# Nanobody replacements against an EthD family reductase

The target is an EthD family reductase from Actinomycetes: MTAKLTMIYANPVDEEEFERRYKAHKELVSQVPDLLRAEYGKVFPKEDGTPRPRWRTADLYFADYDTAVAAFEHDNGMAVGRDAFDLATGGVEFLLSDIED

The starting nanobody, numbered sequentially along its chain, is: EVQLVESGGGLVKPGGSLRLSCAASGFILSDFVSFWFRQAPGKEREFVSAINRHGSTQYADSVKGRFTISRDNAKNSLYLQMNSLRAEDTAVYYCVTLVFRNRQLNSYWGQGTLVTVSS

Modelled complex:
Amino acid sequence: MTAKLTMIYANPVDEEEFERRYKAHKELVSQVPDLLRAEYGKVFPKEDGTPRPRWRTADLYFADYDTAVAAFEHDNGMAVGRDAFDLATGGVEFLLSDIED
Amino acid sequence: EVQLVESGGGLVKPGGSLRLSCAASGFILSDFVSFWFRQAPGKEREFVSAINRHGSTQYADSVKGRFTISRDNAKNSLYLQMNSLRAEDTAVYYCVTLVFRNRQLNSYWGQGTLVTVSS
């Protein structure tokens, strides 16, 4: 595996609404072409009760960079992108990484 | 250096039409997926329409049959033709593009253009 797209969600305006919509979002992600696997993280709450640094992460794995690009041009990948923007009331950041090992 | 600039917003009566434009600079618009999103006062941002590099389009159910997304590659511009406008279409409209460039993915957003539908 040579490429990973990481989606990092900031704290949403409404946490319960985010979680409700995120269930459907994960189903959309499962339809992305050539996706090798996905991992969905929920950031641990802080012991001092202050807001988390981020809300959730998603890691989407592809064979290479070009495969990841092509997946997001497909209708199913486009649907994931649009749904992420609807979902991300606090913002979403994207990182593309080469996977070592 | 990457920039998206929306224009064409304004005040229009119900049943009227407007055409929004989004001029892109610093990248080739037709190489990427572009979107229109909107945000009404006091509401969360919502998807309106999308177009991919091959010309395939998607629309929110609330705008299907009334709105048409398109682009003009020669002008490096994205458009939203809005017909049969309703009061609930009142919002700031944003042009958004997902750009894969230099081995990174970035989302670029314009500053928005206000559409007001009122009698």

All structures and binding effects here are computed predictions, not experimental measurements.

## Q58N and R101S

What follows from shortening side chains in the binder's CDR2 and CDR3 loops?

Result: The pair is predicted to be harmful, so the starting nanobody remains the parent sequence. N58 keeps glutamine's hydrogen bond to target R82 but, probably through shorter reach, loses target M78 and the D75 backbone. R101 has only a glancing contact with target Y65 to give up.

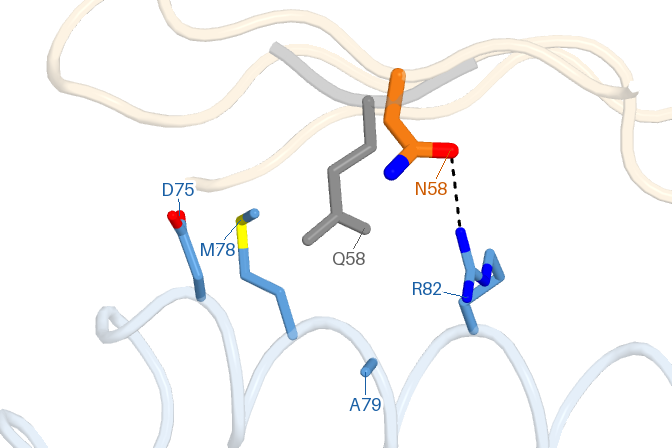
Q58N near target D75, M78 and R82, with the old side chain gray, the new orange and target residues blue. Dashes in these pictures mark polar contacts in a single prediction; some don't hold up in repeat predictions, and the text doesn't count them.

## I51M and V96W

How do methionine in CDR2 and tryptophan in CDR3 fare?

Result: They are predicted to be strongly deleterious. In the parent sequence, V96 rests against target F85 and I51 grazes target M78. Tryptophan may crowd F85, but no reliable complex emerges to confirm this.

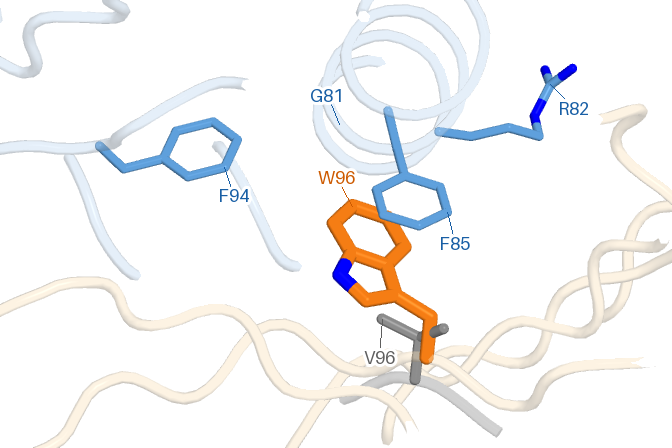
V96W near target R82, F85 and F94.

## F35E and Q58R

What happens when CDR1 gains an acid and CDR2 a base?

Result: The prediction is very harmful, with the binding geometry unresolved. The design removes F35, which lies against target R82 and F85, and the hydrogen-bonding Q58. Glutamate probably substitutes poorly for aromatic packing.

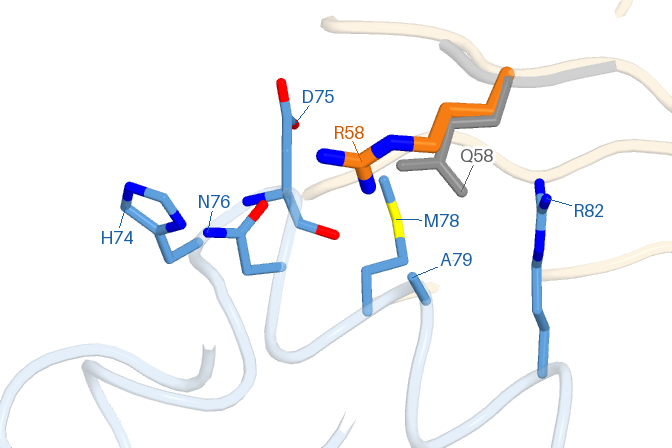
Q58R laid onto the parent's pose, near target D75, M78 and R82.

## V33Y, R53H, F100W and R103M

How does the binder respond to replacements across all three loops?

Result: This combination is predicted to be highly deleterious. The original side chains meet target M78, E73 and the hydrophobic patch around Y65 and V69. Larger rings might not fit, but without a dependable structure the cause stays open.

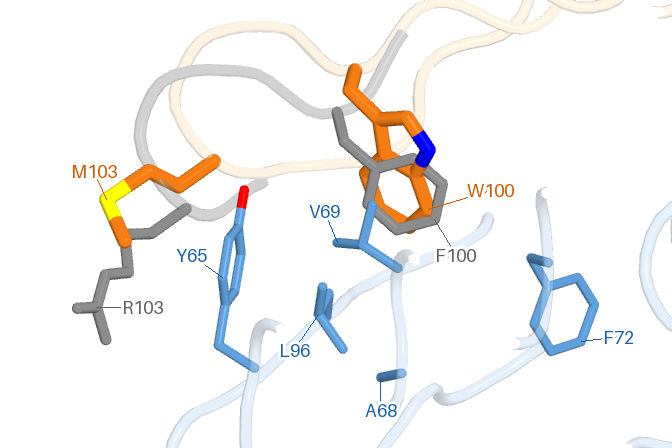
F100W and R103M near target Y65, V69 and F72.

## S56R and L105W

What do larger side chains at binder positions 56 and 105 do?

Result: Together they are predicted to be helpful, and both enter the parent sequence. R56 turns serine's hydrogen bond with target D75 into a salt bridge. W105 keeps leucine's contacts with target L5, F94 and L96, adds Y65, A68, V69 and F72, and hydrogen-bonds to Y65. The broad indole seems to fill this patch better, though either replacement could drive the gain.

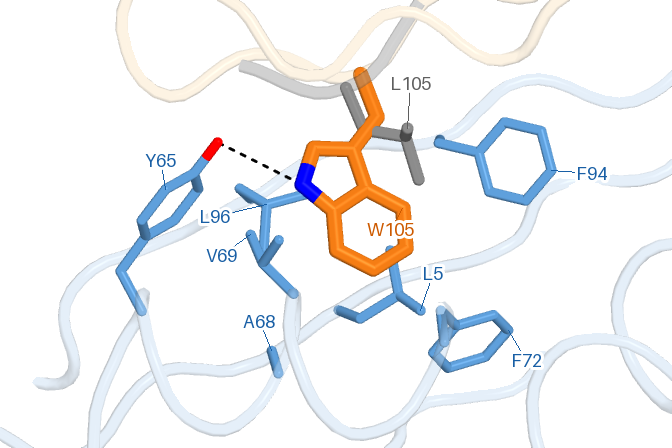
L105W among target L5, Y65, F72, F94 and L96.

## D31K, F32N, A50V and F100H

What comes of exchanging two phenylalanines, reversing a charge and enlarging an alanine?

Result: The set is predicted to be beneficial and is carried forward. V50 packs against target M78, which alanine only brushes, plausibly improving the hydrophobic fit. H100 keeps contact with target V69 but leaves E73, which binder H54 now engages. Neither K31 nor N32 makes lasting contact.

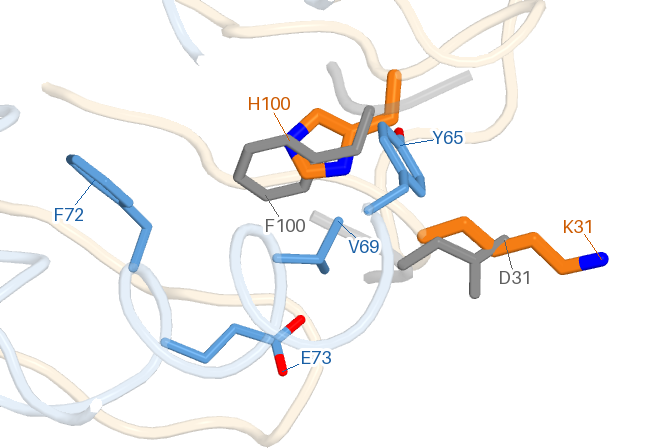
F100H and D31K near target V69 and E73.

## Q58M and Y59D

How do methionine and aspartate suit the end of CDR2?

Result: A strongly harmful effect is predicted. M58 still touches target D75 and M78, but cannot reproduce glutamine's hydrogen bonds, a likely cost. D59 loses tyrosine's faint contact with target R82.

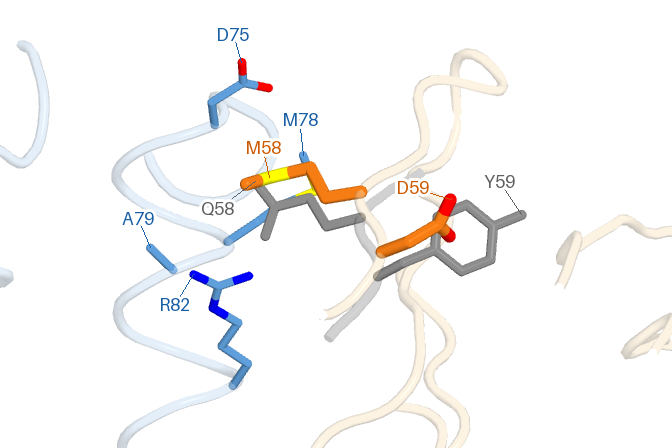
Q58M and Y59D near target D75, M78 and R82.

## H54Y, R56S, H100F and W105L

What if tyrosine at 54 accompanies three returns to starting residues?

Result: The design is predicted to be markedly deleterious. Y54 loses the hydrogen bond to target E73, S56 gives up the salt bridge to target D75, and L105 reaches only target F94 and L96. F100 adds packing against target F72 and L96, apparently too little to compensate.

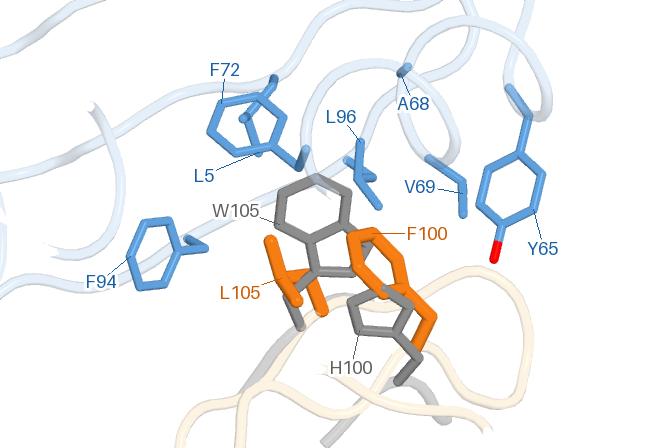
W105L and H100F near target Y65, V69, F72 and L96.

## V33T and H54G

What is the effect of a hydroxyl at 33 and no side chain at 54?

Result: These replacements are predicted to be helpful and join the parent sequence. V33 has no stable target contact, and T33 and G54 merely skim target E73, while histidine's hydrogen bond to it disappears. The contacts do not explain the gain.

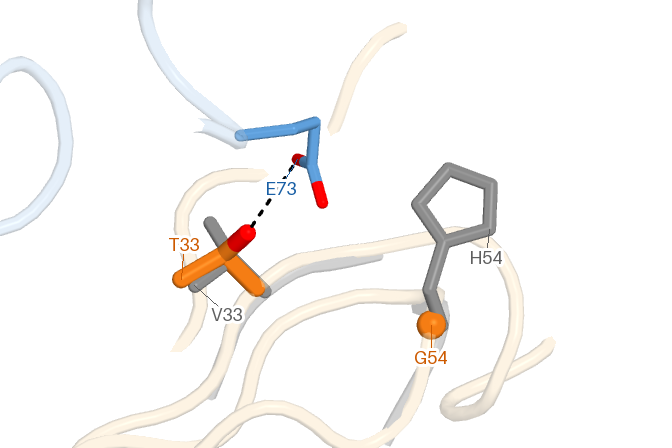
H54G and V33T near target E73.

## R56H, T57F, Q58Y and R103W

How does the interface take four aromatic rings?

Result: They are predicted to be very harmful. H56 trades the salt bridge to target D75 for a hydrogen bond, and Y58 keeps target M78 but loses both of glutamine's hydrogen bonds. The other rings seem to offer little: F57 makes no steady contact, and W103 meets target Y65 as arginine does.

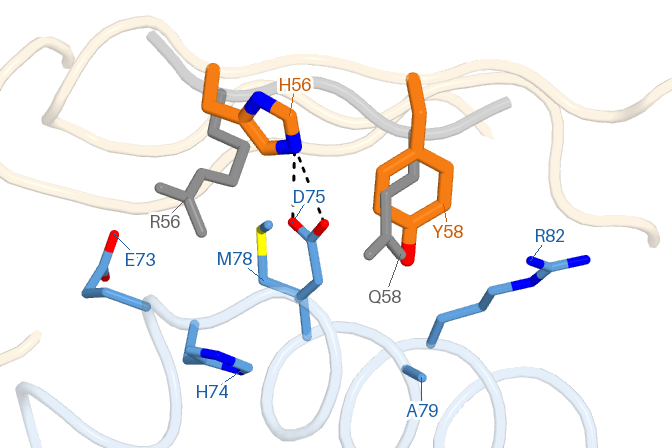
Q58Y and R56H near target D75, M78 and R82.

## T33S, R56S, H100F and S107P

What do two serines, a phenylalanine and a proline bring?

Result: The predicted effect is strongly deleterious. S56 scarcely reaches target D75, and S33 loses a marginal contact. F100 adds target Y65 and L96, and P107 keeps target F85, but binder W105 loses its hydrogen bond to Y65. The missing polar bonds may outweigh the added packing.

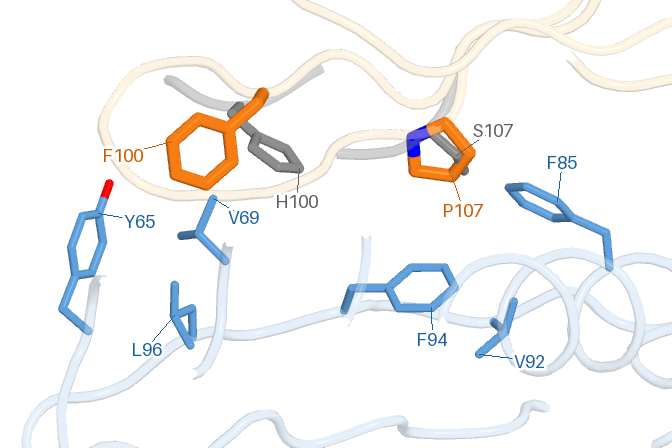
H100F and S107P near target Y65, V69, F85 and L96.

## Q58P and S107Y

How does proline in CDR2 combine with tyrosine in CDR3?

Result: This pairing is predicted to be highly harmful. Y107 extends beyond target F85 to V92, F94 and the G81 backbone, yet P58 retains only target M78. Losing glutamine's hydrogen bonds, or straining the backbone with proline, may mask any benefit from tyrosine.

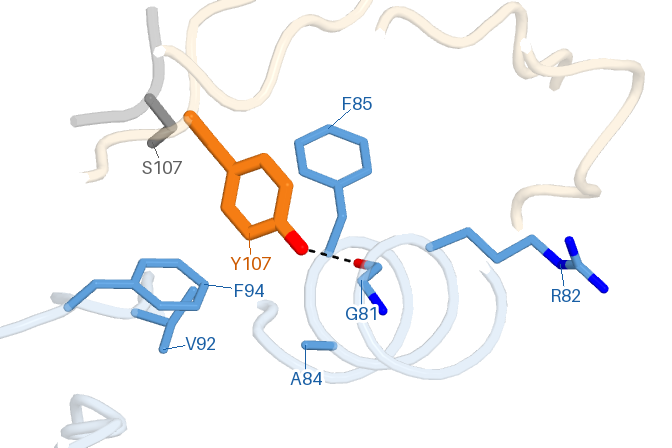
S107Y near target G81, F85, V92 and F94.

## R56K and R103Y

What happens when two binder arginines become lysine and tyrosine?

Result: The exchange is predicted to be deleterious. K56 preserves the salt bridge to target D75, and Y103 still meets target Y65. Binder Q104 loses packing against target L96 while binder W105 gains some against Y65, so the contacts give no clear explanation.

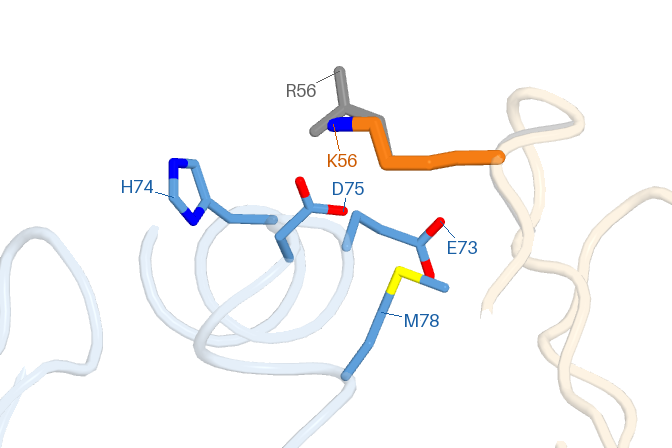
R56K near target D75 and M78.

## T33R, R56T, Y59W and R103M

What follows when arginine enters position 33 and leaves 56 and 103, alongside a new tryptophan?

Result: The design is predicted to be severely harmful, and its placement on the target is uncertain. Threonine cannot form R56's salt bridge to target D75, and R33 may be too bulky for its site.

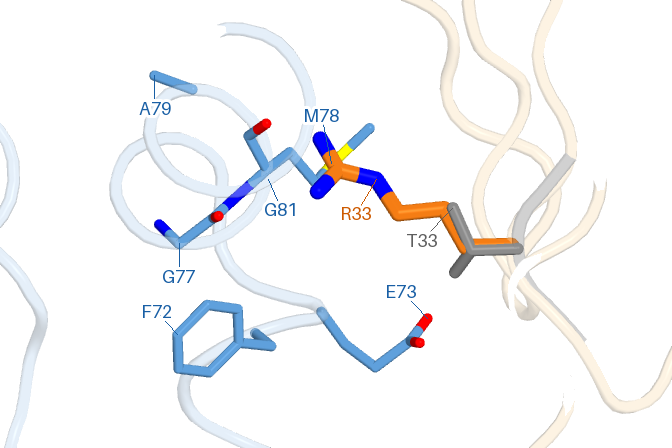
T33R laid onto the parent's pose, near target F72, E73 and M78.

## T33K and G54N

How do lysine and asparagine fare beside target E73?

Result: They are predicted to be strongly deleterious. Both lose their predecessors' light contact with E73, and K33 bonds to the target's F72 backbone instead. Binder R53 and R56 lose packing against target E73 and M78 respectively, suggesting that CDR2 is disturbed.

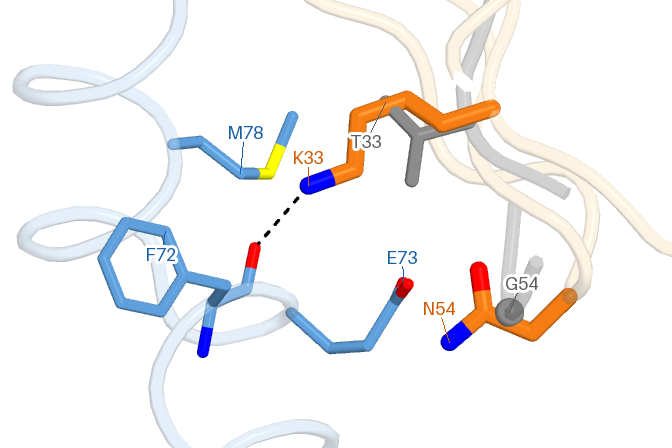
T33K and G54N near target F72, E73 and M78.

## R56L and Q58R

What if the binder's positive charge moves from 56 to 58?

Result: The move is predicted to be harmful. L56 maintains packing against target D75 and M78, and R58 takes over the salt bridge to D75. That apparently does not make up for glutamine's hydrogen bonds and its contact with M78.

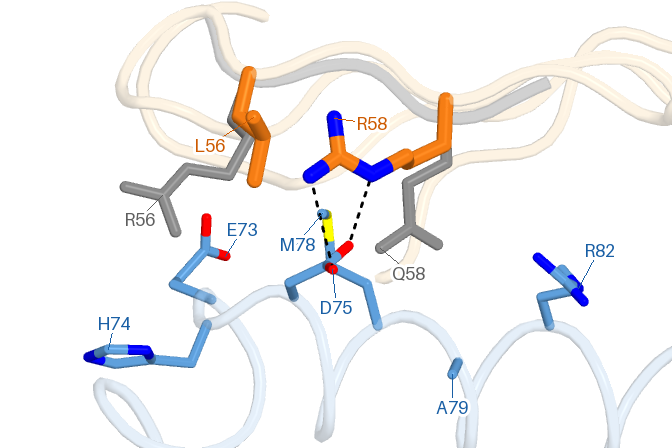
R56L and Q58R near target D75, M78 and R82.

## What the predictions favor

The best design carries D31K, F32N, V33T, A50V, H54G, S56R, F100H and L105W, together predicted to be highly beneficial relative to the start: EVQLVESGGGLVKPGGSLRLSCAASGFILSKNTSFWFRQAPGKEREFVSVINRGGRTQYADSVKGRFTISRDNAKNSLYLQMNSLRAEDTAVYYCVTLVHRNRQWNSYWGQGTLVTVSS

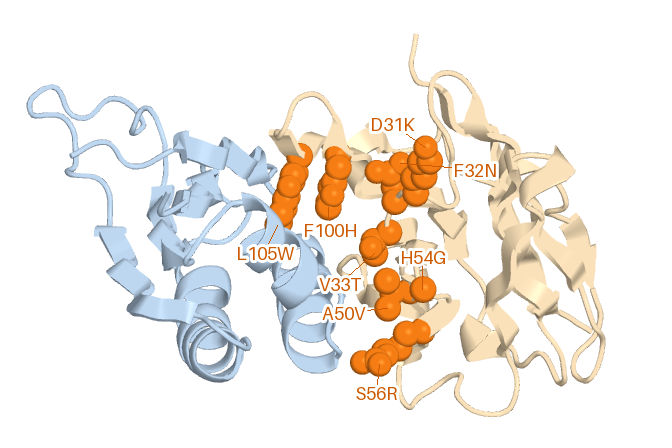
The whole complex, with target pale blue, binder pale orange and side chains that differ from the start as orange spheres.

The predictions favor tryptophan at binder position 105, spanning the target's hydrophobic patch and hydrogen-bonding to Y65. Binder aromatics F35, F37, F47 and W109 cover the target helix bearing R82, F85 and D86, while binder E44 pairs with target R21.

In CDR2, they favor polar partners for target E73 at 52 and 53, valine at 50 against target M78, arginine at 56 for target D75, and glutamine at 58 bridging the target's D75 backbone and R82. Because replacements always come in groups, these individual preferences are inferences.

The predictions argue against replacing Q58, R56 or W105, placing bulky residues at 33, or giving up the salt bridge and bridging hydrogen bonds of CDR2 for extra packing elsewhere.